The target is C-type lectin domain family 4 member E-like, from Clupeocephala.

Target sequence: MDEWMESGTSLYYLSATEKTWSESRQDCREKGADLVIINTKEEQEFLTSLKANVWIGLTDSVTEGNWNWVDGKPLTTEYWMAGEPNNVKEEDCVEILGPPKNDEKNWNDRSCDYKRKYVCEK

Starting minibinder sequence: SMAVRIFNGYAEAALAYLELGDPEEADVYYLRAMRVYKKEKKHLSPQDRQRLFDLGGRIQDMVIAAKQQ

The predicted pose of the binder on its target:
């Protein structure tokens, strides 16, 4: 059963399967949503609590080196792991790292072609 | 192929720096390996593409783990 979780003013879906970033985005859009956009610390805390490696709706694949959310807005508030992003000259996507990573500075840039679970937001 | 040999050389360097406890330098070589892969992947056999892609992902995971220590 696909089950949507409430947090704040949004509904979230954590996938049971792993997909590439593009496939994940397509699945979210087919569900009437999109990949999660992180606007607040509270939202970041909720996503960290899911304890999974997940794609989020952030990529530099449209304009290399410029991180944009799936709604087209530029990155403002950031939660990068120390030393990240480390591949700003390549077209990459952003994942939240789950265990053993256990703090909220947990973003990593990874090739969009790797498969991960993902979080949709509506 | 030449691309596979170059990738493997960079991957071996990344692994060596991980063993030496220098994940920052390992990351440099990981990124070099992946640039070769992305540039050449359409010219690789499906088997070589999968093998190199999987090795790159494993090295990235190792670099991430090492940076957290």
């Amino acid at each position: 059963m696909d089950e949507w979780m409430e947090s704040g003013t949004s509904l979230y879906y954590l996938s049971a399967t792993e997909k590439t970033w593009s496939e994940s985005r397509q699945d979210c859009r087919e569900k009437g949503a999109d990949l999660v956009i992180i606007n607040t610390k509270e939202e970041q805390e909720f996503l960290t609590s899911l304890k999974a490696n997940v794609w989020i709706g952030l990529t530099d694949s449209v304009t290399e080196g410029n991180w944009n959310w799936v709604d087209g807005k530029p990155l403002t508030t950031e939660y990068w792991m120390a030393g990240e992003p480390n591949n700003v000259k390549e077209e990459d996507c952003v994942e939240i790292l789950g265990p053993p990573k256990n703090d909220e500075k947990n973003w990593n840039d990874r090739s969009c072609d790797y498969k991960r679970k993902y979080v949709c937001e509506k | 192929s030449m691309a596979v040999r170059i990738f493997n050389g960079y991957a071996e360097a990344a692994l060596a720096y991980l063993e030496l406890g220098d994940p920052e330098e390992a990351d440099v070589y990981y990124l070099r390996a992946m640039r070769v892969y992305k540039k050449e992947k359409k010219h690789l056999s499906p088997q070589d593409r999968q093998r190199l892609f999987d090795l790159g992902g494993r090295i990235q995971d190792m670099v991430i783990a090492a940076k957290q220590q």

All structures and binding effects described here are predicted by computer rather than measured in a laboratory.

Q: Is binding preserved when the binder's lysine 38, in helix 2, is changed to leucine? The lysine forms a salt bridge with target Asp92.

A: No, predicted binding falls sharply, and the starting design remains the baseline. The mutant has no reliable docked position, probably because leucine cannot pair with the acidic side chain.

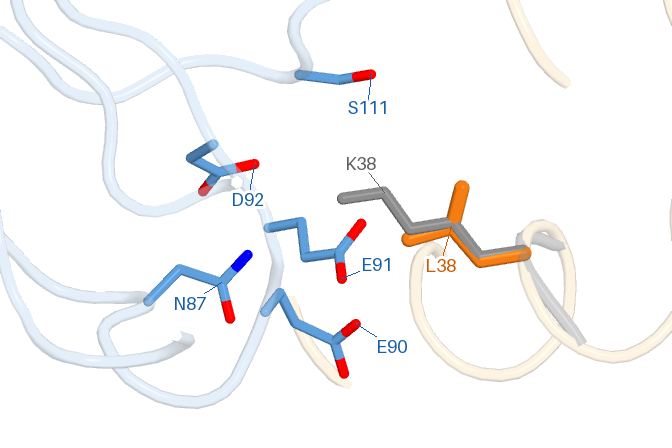
Lysine 38 (gray) to leucine (orange), overlaid on the baseline pose, with target Asn87, Glu90, Glu91, Asp92 and Ser111 in blue. In every panel, a dashed line is a polar contact in that particular model; only those that persist from model to model count as bonds in the text.

Q: Rate leucine 31 to phenylalanine plus lysine 38 to arginine as positive, negative or null for affinity. Leu31 rests against target Asn86 and Asn87, while Lys38 pairs with target Asp92.

A: Negative, by prediction. No convincing complex emerges. Arginine keeps the charge, so its shape or the phenylalanine's bulk may be responsible.

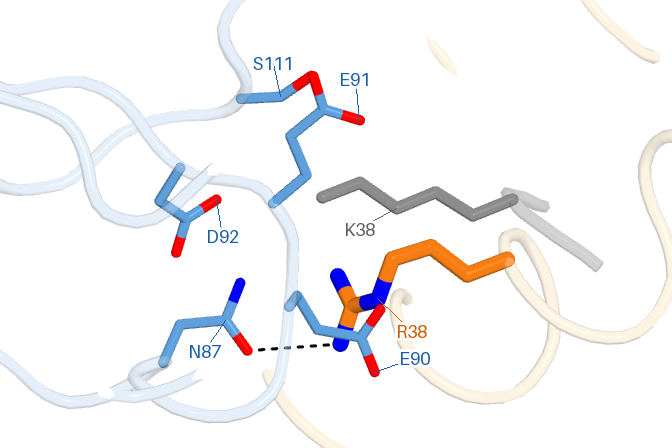
Lysine 38 to arginine, near target Glu90, Glu91 and Asp92.

Q: If we introduced leucine 31 to alanine and glutamine 68 to glutamate, should we expect improvement? Leu31 contacts target Asn86 and Asn87, and Gln68, in helix 3, lies against target Lys101.

A: No, expect no meaningful change; the baseline stays. Ala31 loses steady contact, while Glu68 touches target Met81 and Lys101 and makes a backbone hydrogen bond with the latter. The effects may cancel, or both may be small.

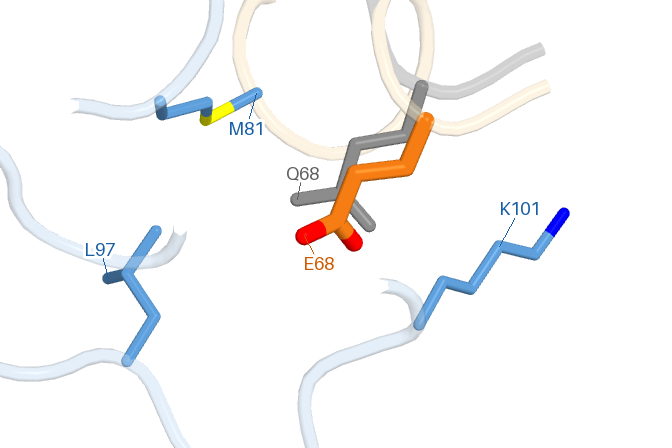
Glutamine 68 to glutamate, near target Met81, Leu97 and Lys101.

Q: In what direction, if any, would phenylalanine 53 to methionine plus glutamine 68 to asparagine move binding? Phe53, in helix 3, contacts target Asp113 and Tyr114, with a backbone hydrogen bond to Tyr114. Gln68 touches target Lys101.

A: Upward, in the prediction, and this mutant becomes the baseline. Met53 lies against target Ser111, Asp113 and Tyr114, while Asn68 only grazes target Met81. Binder Tyr37 gains packing and a hydrogen bond with target Asp113, and binder Gly57 switches its backbone hydrogen bond from target Tyr114 to Arg110. Target Glu84 loses both a salt bridge with binder Lys67 and an unfavorable neighbor in binder Asp27. Removing the rigid ring may let the helices settle differently, though neither mutation is isolated.

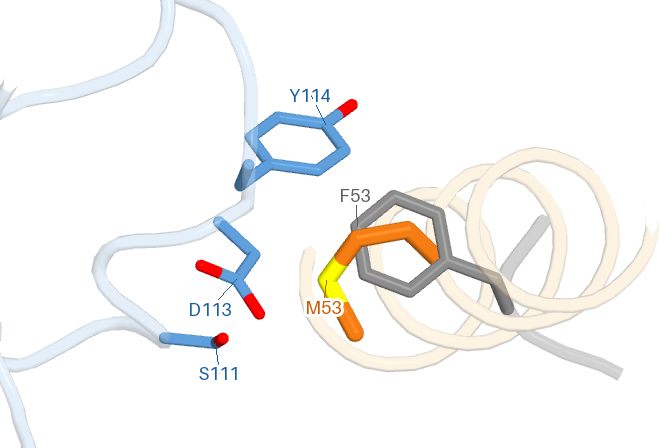
Phenylalanine 53 to methionine, near target Ser111, Asp113 and Tyr114.

Q: How does glutamine 47 to lysine plus asparagine 68 to glutamine look for binding? Gln47, in helix 3, has no lasting target contact, and Asn68 brushes target Met81.

A: Unremarkable, with predicted binding unchanged and the baseline retained. Lys47 stays out of contact, and Gln68 packs against target Met81. This near tie suggests that Met53 drove the previous gain.

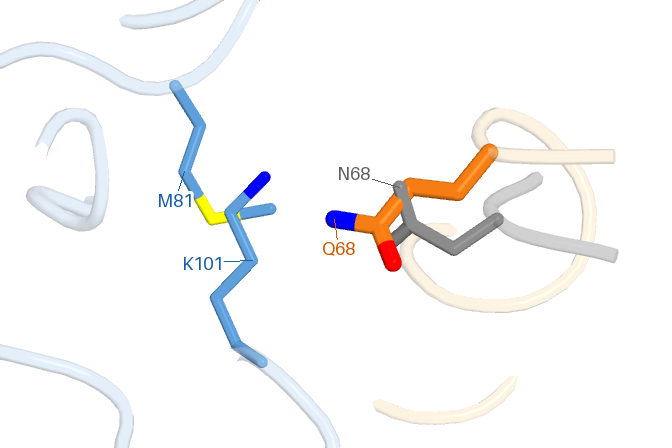
Asparagine 68 to glutamine, near target Met81 and Lys101.

Q: Is binding preserved with methionine 34 to tyrosine and arginine 35 to asparagine, both in helix 2? Met34 lightly touches target Ser111, and Arg35 forms a salt bridge with target Glu90.

A: No, predicted binding is greatly reduced. The mutant finds no dependable placement. A ring could crowd the interface, and asparagine gives up a charge beside an acidic loop.

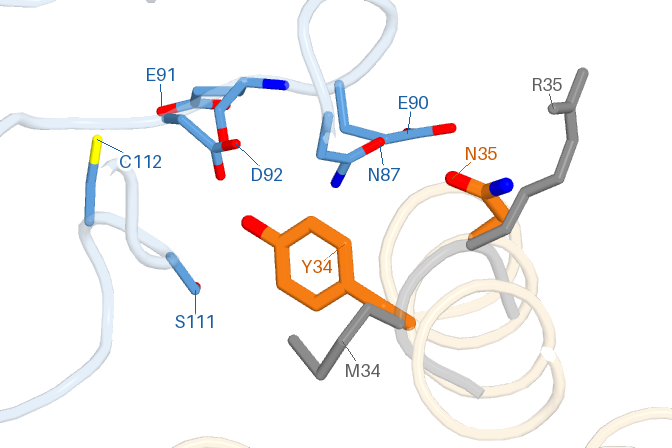
Methionine 34 to tyrosine and arginine 35 to asparagine, overlaid on the baseline pose near target Glu90, Asp92 and Ser111.

Q: Rate methionine 34 to threonine plus arginine 51 to leucine as positive, negative or null. Met34 skims target Ser111, while Arg51, in helix 3, makes no steady target contact.

A: Negative, most likely, as modelled. Thr34 just reaches target Asn87, and Leu51 remains out of contact. These contacts explain little, though threonine's branched side chain generally suits helices poorly.

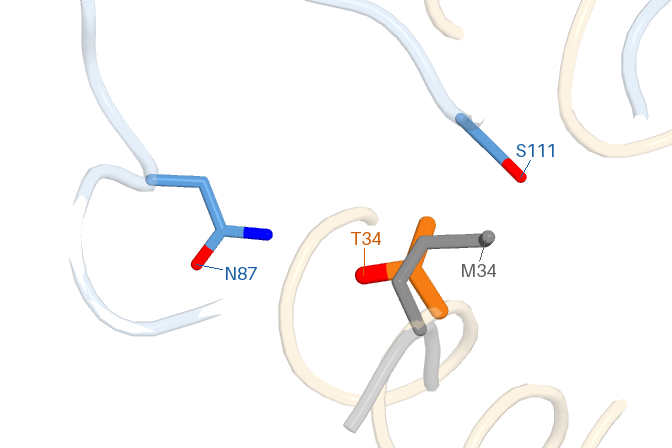
Methionine 34 to threonine, near target Asn87 and Ser111.

Q: If we introduced lysine 38 to phenylalanine and lysine 41 to valine, should we expect improvement? Lys38 now forms salt bridges with target Glu64 and Glu90 and packs against Glu90 and Glu91. Lys41, also in helix 2, pairs with target Asp113.

A: No, expect a steep decline. The docking becomes uncertain, plausibly because two hydrophobic side chains replace the positive charges that complemented this acidic patch.

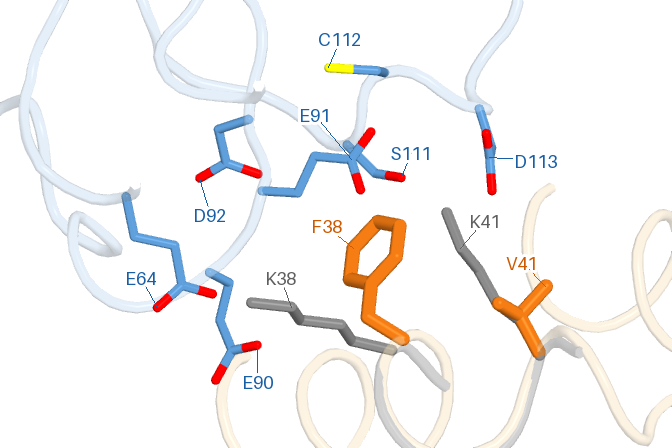
Lysine 38 to phenylalanine and lysine 41 to valine, overlaid on the baseline pose near target Glu64, Glu90, Glu91 and Asp113.

Q: Which way, if any, would aspartate 27 to glutamine plus lysine 38 to arginine move binding? Asp27, in helix 2, hydrogen-bonds to target Asn86, and Lys38 pairs with target Glu64 and Glu90.

A: Far downward, by prediction, with no trustworthy pose. Both mutants carrying Arg38 have lost ground, suggesting that charge alone is insufficient there, although each carries a second mutation.

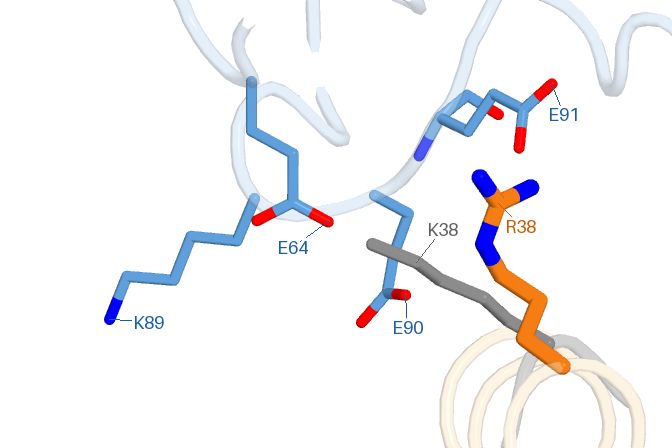
Lysine 38 to arginine, overlaid on the baseline pose near target Glu64, Lys89, Glu90 and Glu91.

Q: How does lysine 41 to isoleucine plus arginine 58 to lysine look? Lys41 pairs with target Asp113, while Arg58, in helix 3, has no consistent target contact.

A: Poor; predicted binding deteriorates. Ile41 only brushes target Asp113, and Lys58 grazes target Tyr114. Binder Lys38 gains a hydrogen bond to the backbone of target Glu91, but binder Tyr37 stops packing against Asp113. The missing salt bridge is the likeliest cost.

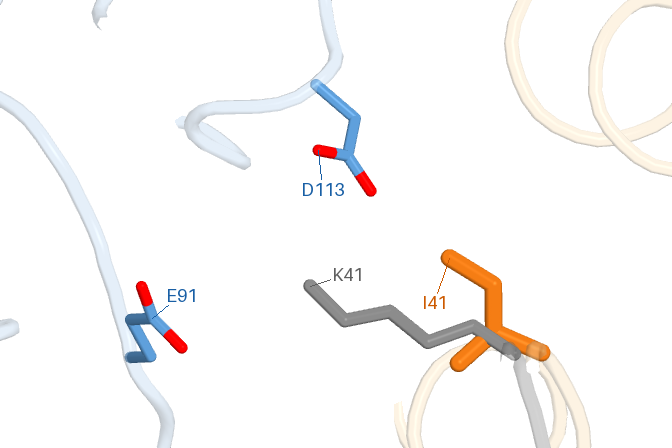
Lysine 41 to isoleucine, near target Glu91 and Asp113.

Q: Is binding preserved with aspartate 61 to glutamate and isoleucine 64 to tryptophan, both in helix 3? Asp61 forms salt bridges with target Arg110 and Arg116, and Ile64 rests on target Leu97.

A: No, computed binding drops heavily, and no well-defined complex forms. Tryptophan may be too large, or glutamate's extra length may misplace the charge between the arginines.

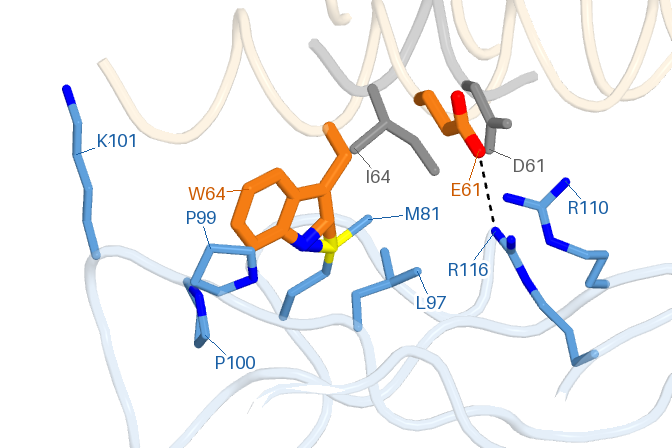
Isoleucine 64 to tryptophan and aspartate 61 to glutamate, near target Met81, Leu97, Arg110 and Arg116.

Q: Rate methionine 34 to leucine plus asparagine 68 to tryptophan as positive, negative or null. Met34 makes slight contact with target Ser111, as does Asn68 with target Met81.

A: Strongly negative, in the prediction. The mutant's placement is unreliable. Position 68 has tolerated smaller polar residues, so tryptophan may overfill it, but every mutant lacking Met34 has also declined.

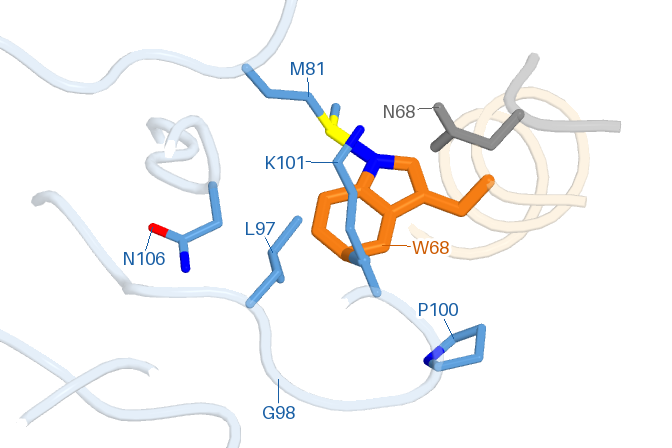
Asparagine 68 to tryptophan, near target Met81, Leu97, Pro100 and Lys101.

Q: If we introduced lysine 41 to leucine and isoleucine 64 to valine, should we expect improvement? Lys41 pairs with target Asp113, and Ile64 contacts target Leu97.

A: No, expect a large decline. Leu41 hardly reaches target Asp113, and binder Tyr37 loses its hydrogen bond and packing there. Val64 contacts target Met81 and Leu97, binder Lys38 gains bonds to target Glu91 and Asp92, and binder Asn68 hydrogen-bonds to target Lys101. These additions apparently cannot offset the losses at Asp113.

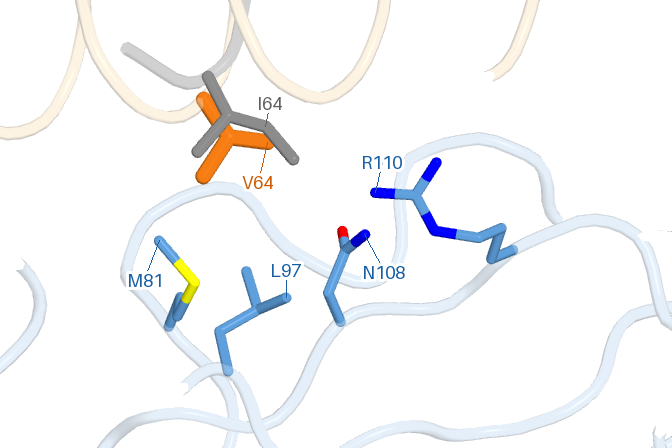
Isoleucine 64 to valine, near target Met81, Leu97 and Arg110.

Q: In what direction, if any, would methionine 53 to valine move binding? Met53 lies against target Ser111, Asp113 and Tyr114.

A: Upward, as predicted, making this the new baseline. Val53 keeps contact with target Asp113 and Tyr114, and binder Gln60 gains a hydrogen bond to target Asn108. The progression from phenylalanine through methionine to valine suggests that a compact hydrophobic side chain lets helix 3 sit better.

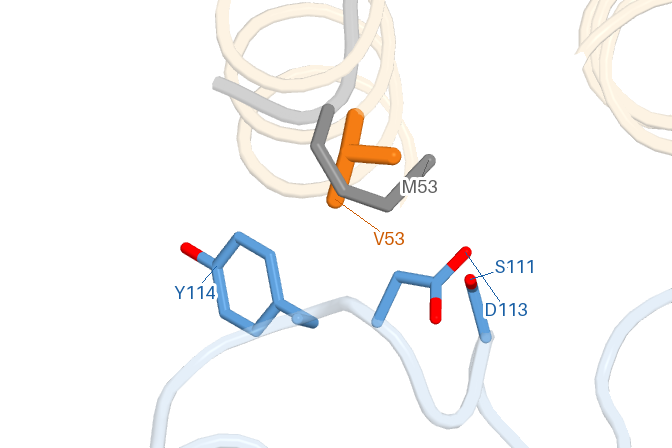
Methionine 53 to valine, near target Ser111, Asp113 and Tyr114.

Q: How does lysine 67 to arginine look? Lys67, in helix 3, currently has no stable target contact.

A: Unremarkable; predicted binding holds level, and the baseline stays. Arg67 forms a salt bridge with target Glu84, but such a pair may add little if exposed to water.

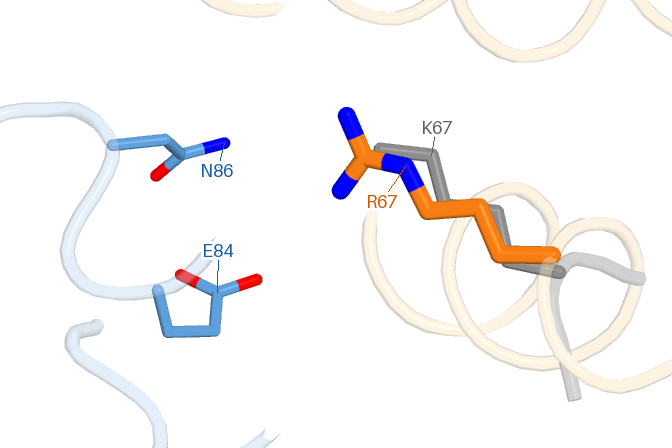
Lysine 67 to arginine, near target Glu84 and Asn86.

Q: Is binding preserved with lysine 38 to glutamine and glutamine 60 to asparagine? Lys38 now pairs with target Glu64 and Asp92 and touches Glu90. Gln60, in helix 3, packs against target Arg110 and hydrogen-bonds to Asn108, Arg110 and the Asp109 backbone.

A: No, modelled binding is much weaker, with no clear docking position. Gln38 lacks the charge, and the shorter Asn60 may not reach its partners.

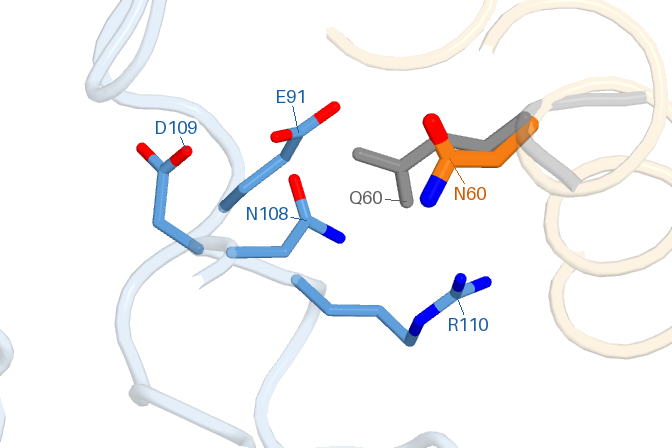
Glutamine 60 to asparagine, overlaid on the baseline pose near target Asn108, Asp109 and Arg110.

Q: Rate tyrosine 30 to arginine plus leucine 31 to glutamine as positive, negative or null. Tyr30, in helix 2, has no steady target contact, while Leu31 rests against target Asn86 and Val88.

A: Positive, by prediction, and the mutant becomes the baseline. Both new residues brush target Asn86 and Asn87, and Gln31 also grazes Glu90. Binder Gln60 loses its hydrogen bond to target Asn108. Polar side chains may suit this largely polar loop, but such light contacts do not clearly explain the gain.

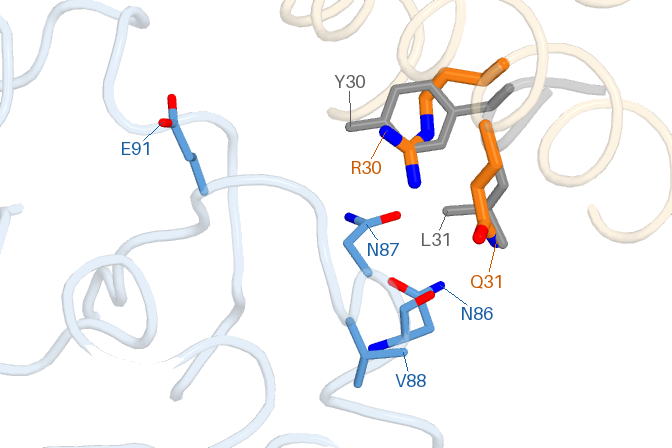
Leucine 31 to glutamine and tyrosine 30 to arginine, near target Asn86, Asn87, Val88 and Glu91.

Q: If we introduced tyrosine 37 to serine, should we expect improvement? Tyr37, in helix 2, hydrogen-bonds to target Asp113.

A: No, expect a severe decline. Ser37 makes no lasting target contact, and binder Lys38 loses its salt bridge with target Asp92. Serine keeps a hydroxyl but probably lacks the reach that the ring provides.

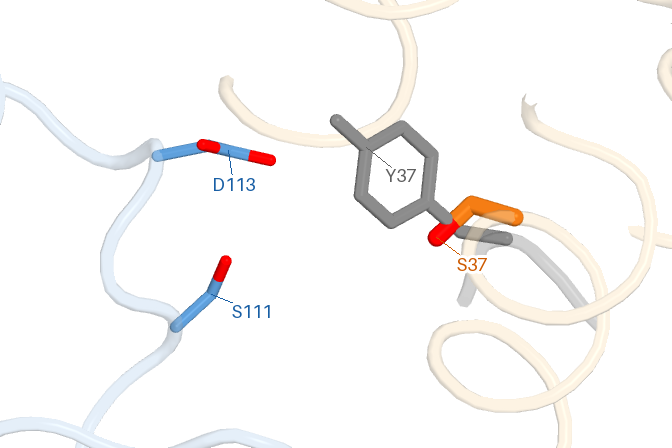
Tyrosine 37 to serine, near target Ser111 and Asp113.

The best design overall carries Arg30, Gln31, Val53 and Asn68, and is predicted to bind far better than the starting design.

Final sequence: SMAVRIFNGYAEAALAYLELGDPEEADVYRQRAMRVYKKEKKHLSPQDRQRLVDLGGRIQDMVIAAKNQ

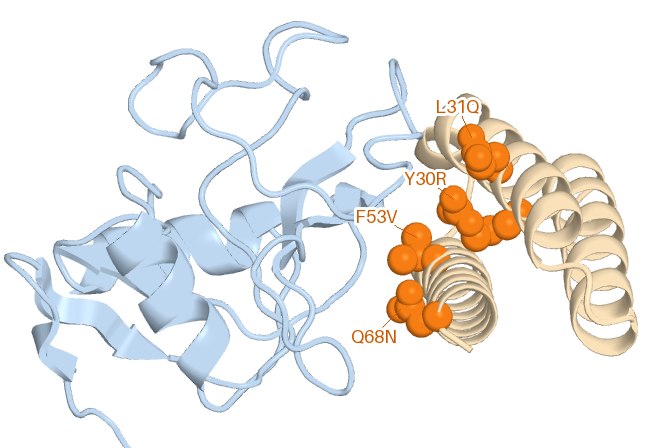
The final complex, with the target pale blue, the binder pale orange and side chains that differ from the start as orange spheres.

On helix 2, the predictions favor lysines facing the target's acidic patch: binder Lys38 pairs with target Glu90 and Asp92, and binder Lys41 with Glu91 and Asp113. Binder Tyr37 supplies a long-reaching hydrogen bond to target Asp113, and binder Asp27 bonds to target Asn86. Polar residues at binder positions 30 and 31 are favored as a pair.

On helix 3, they favor compact Val53 against target Asp113 and Tyr114, and medium-sized Ile64 against target Met81 and Leu97. Target Arg110 gathers hydrogen bonds from binder Gln60 and the Gly57 backbone, while binder Asp61 forms salt bridges with it and target Arg116. Binder positions 47, 67 and 68 tolerate the polar substitutions tried.

The clearest mutations to avoid in the binder are leucine at 38 and serine at 37, each with a large predicted cost on its own. Paired mutations also argue, less directly, against any other replacement of Lys38, hydrophobic residues at 41, replacing Met34, altering side-chain length at 60 or 61, and tryptophan at 64 or 68.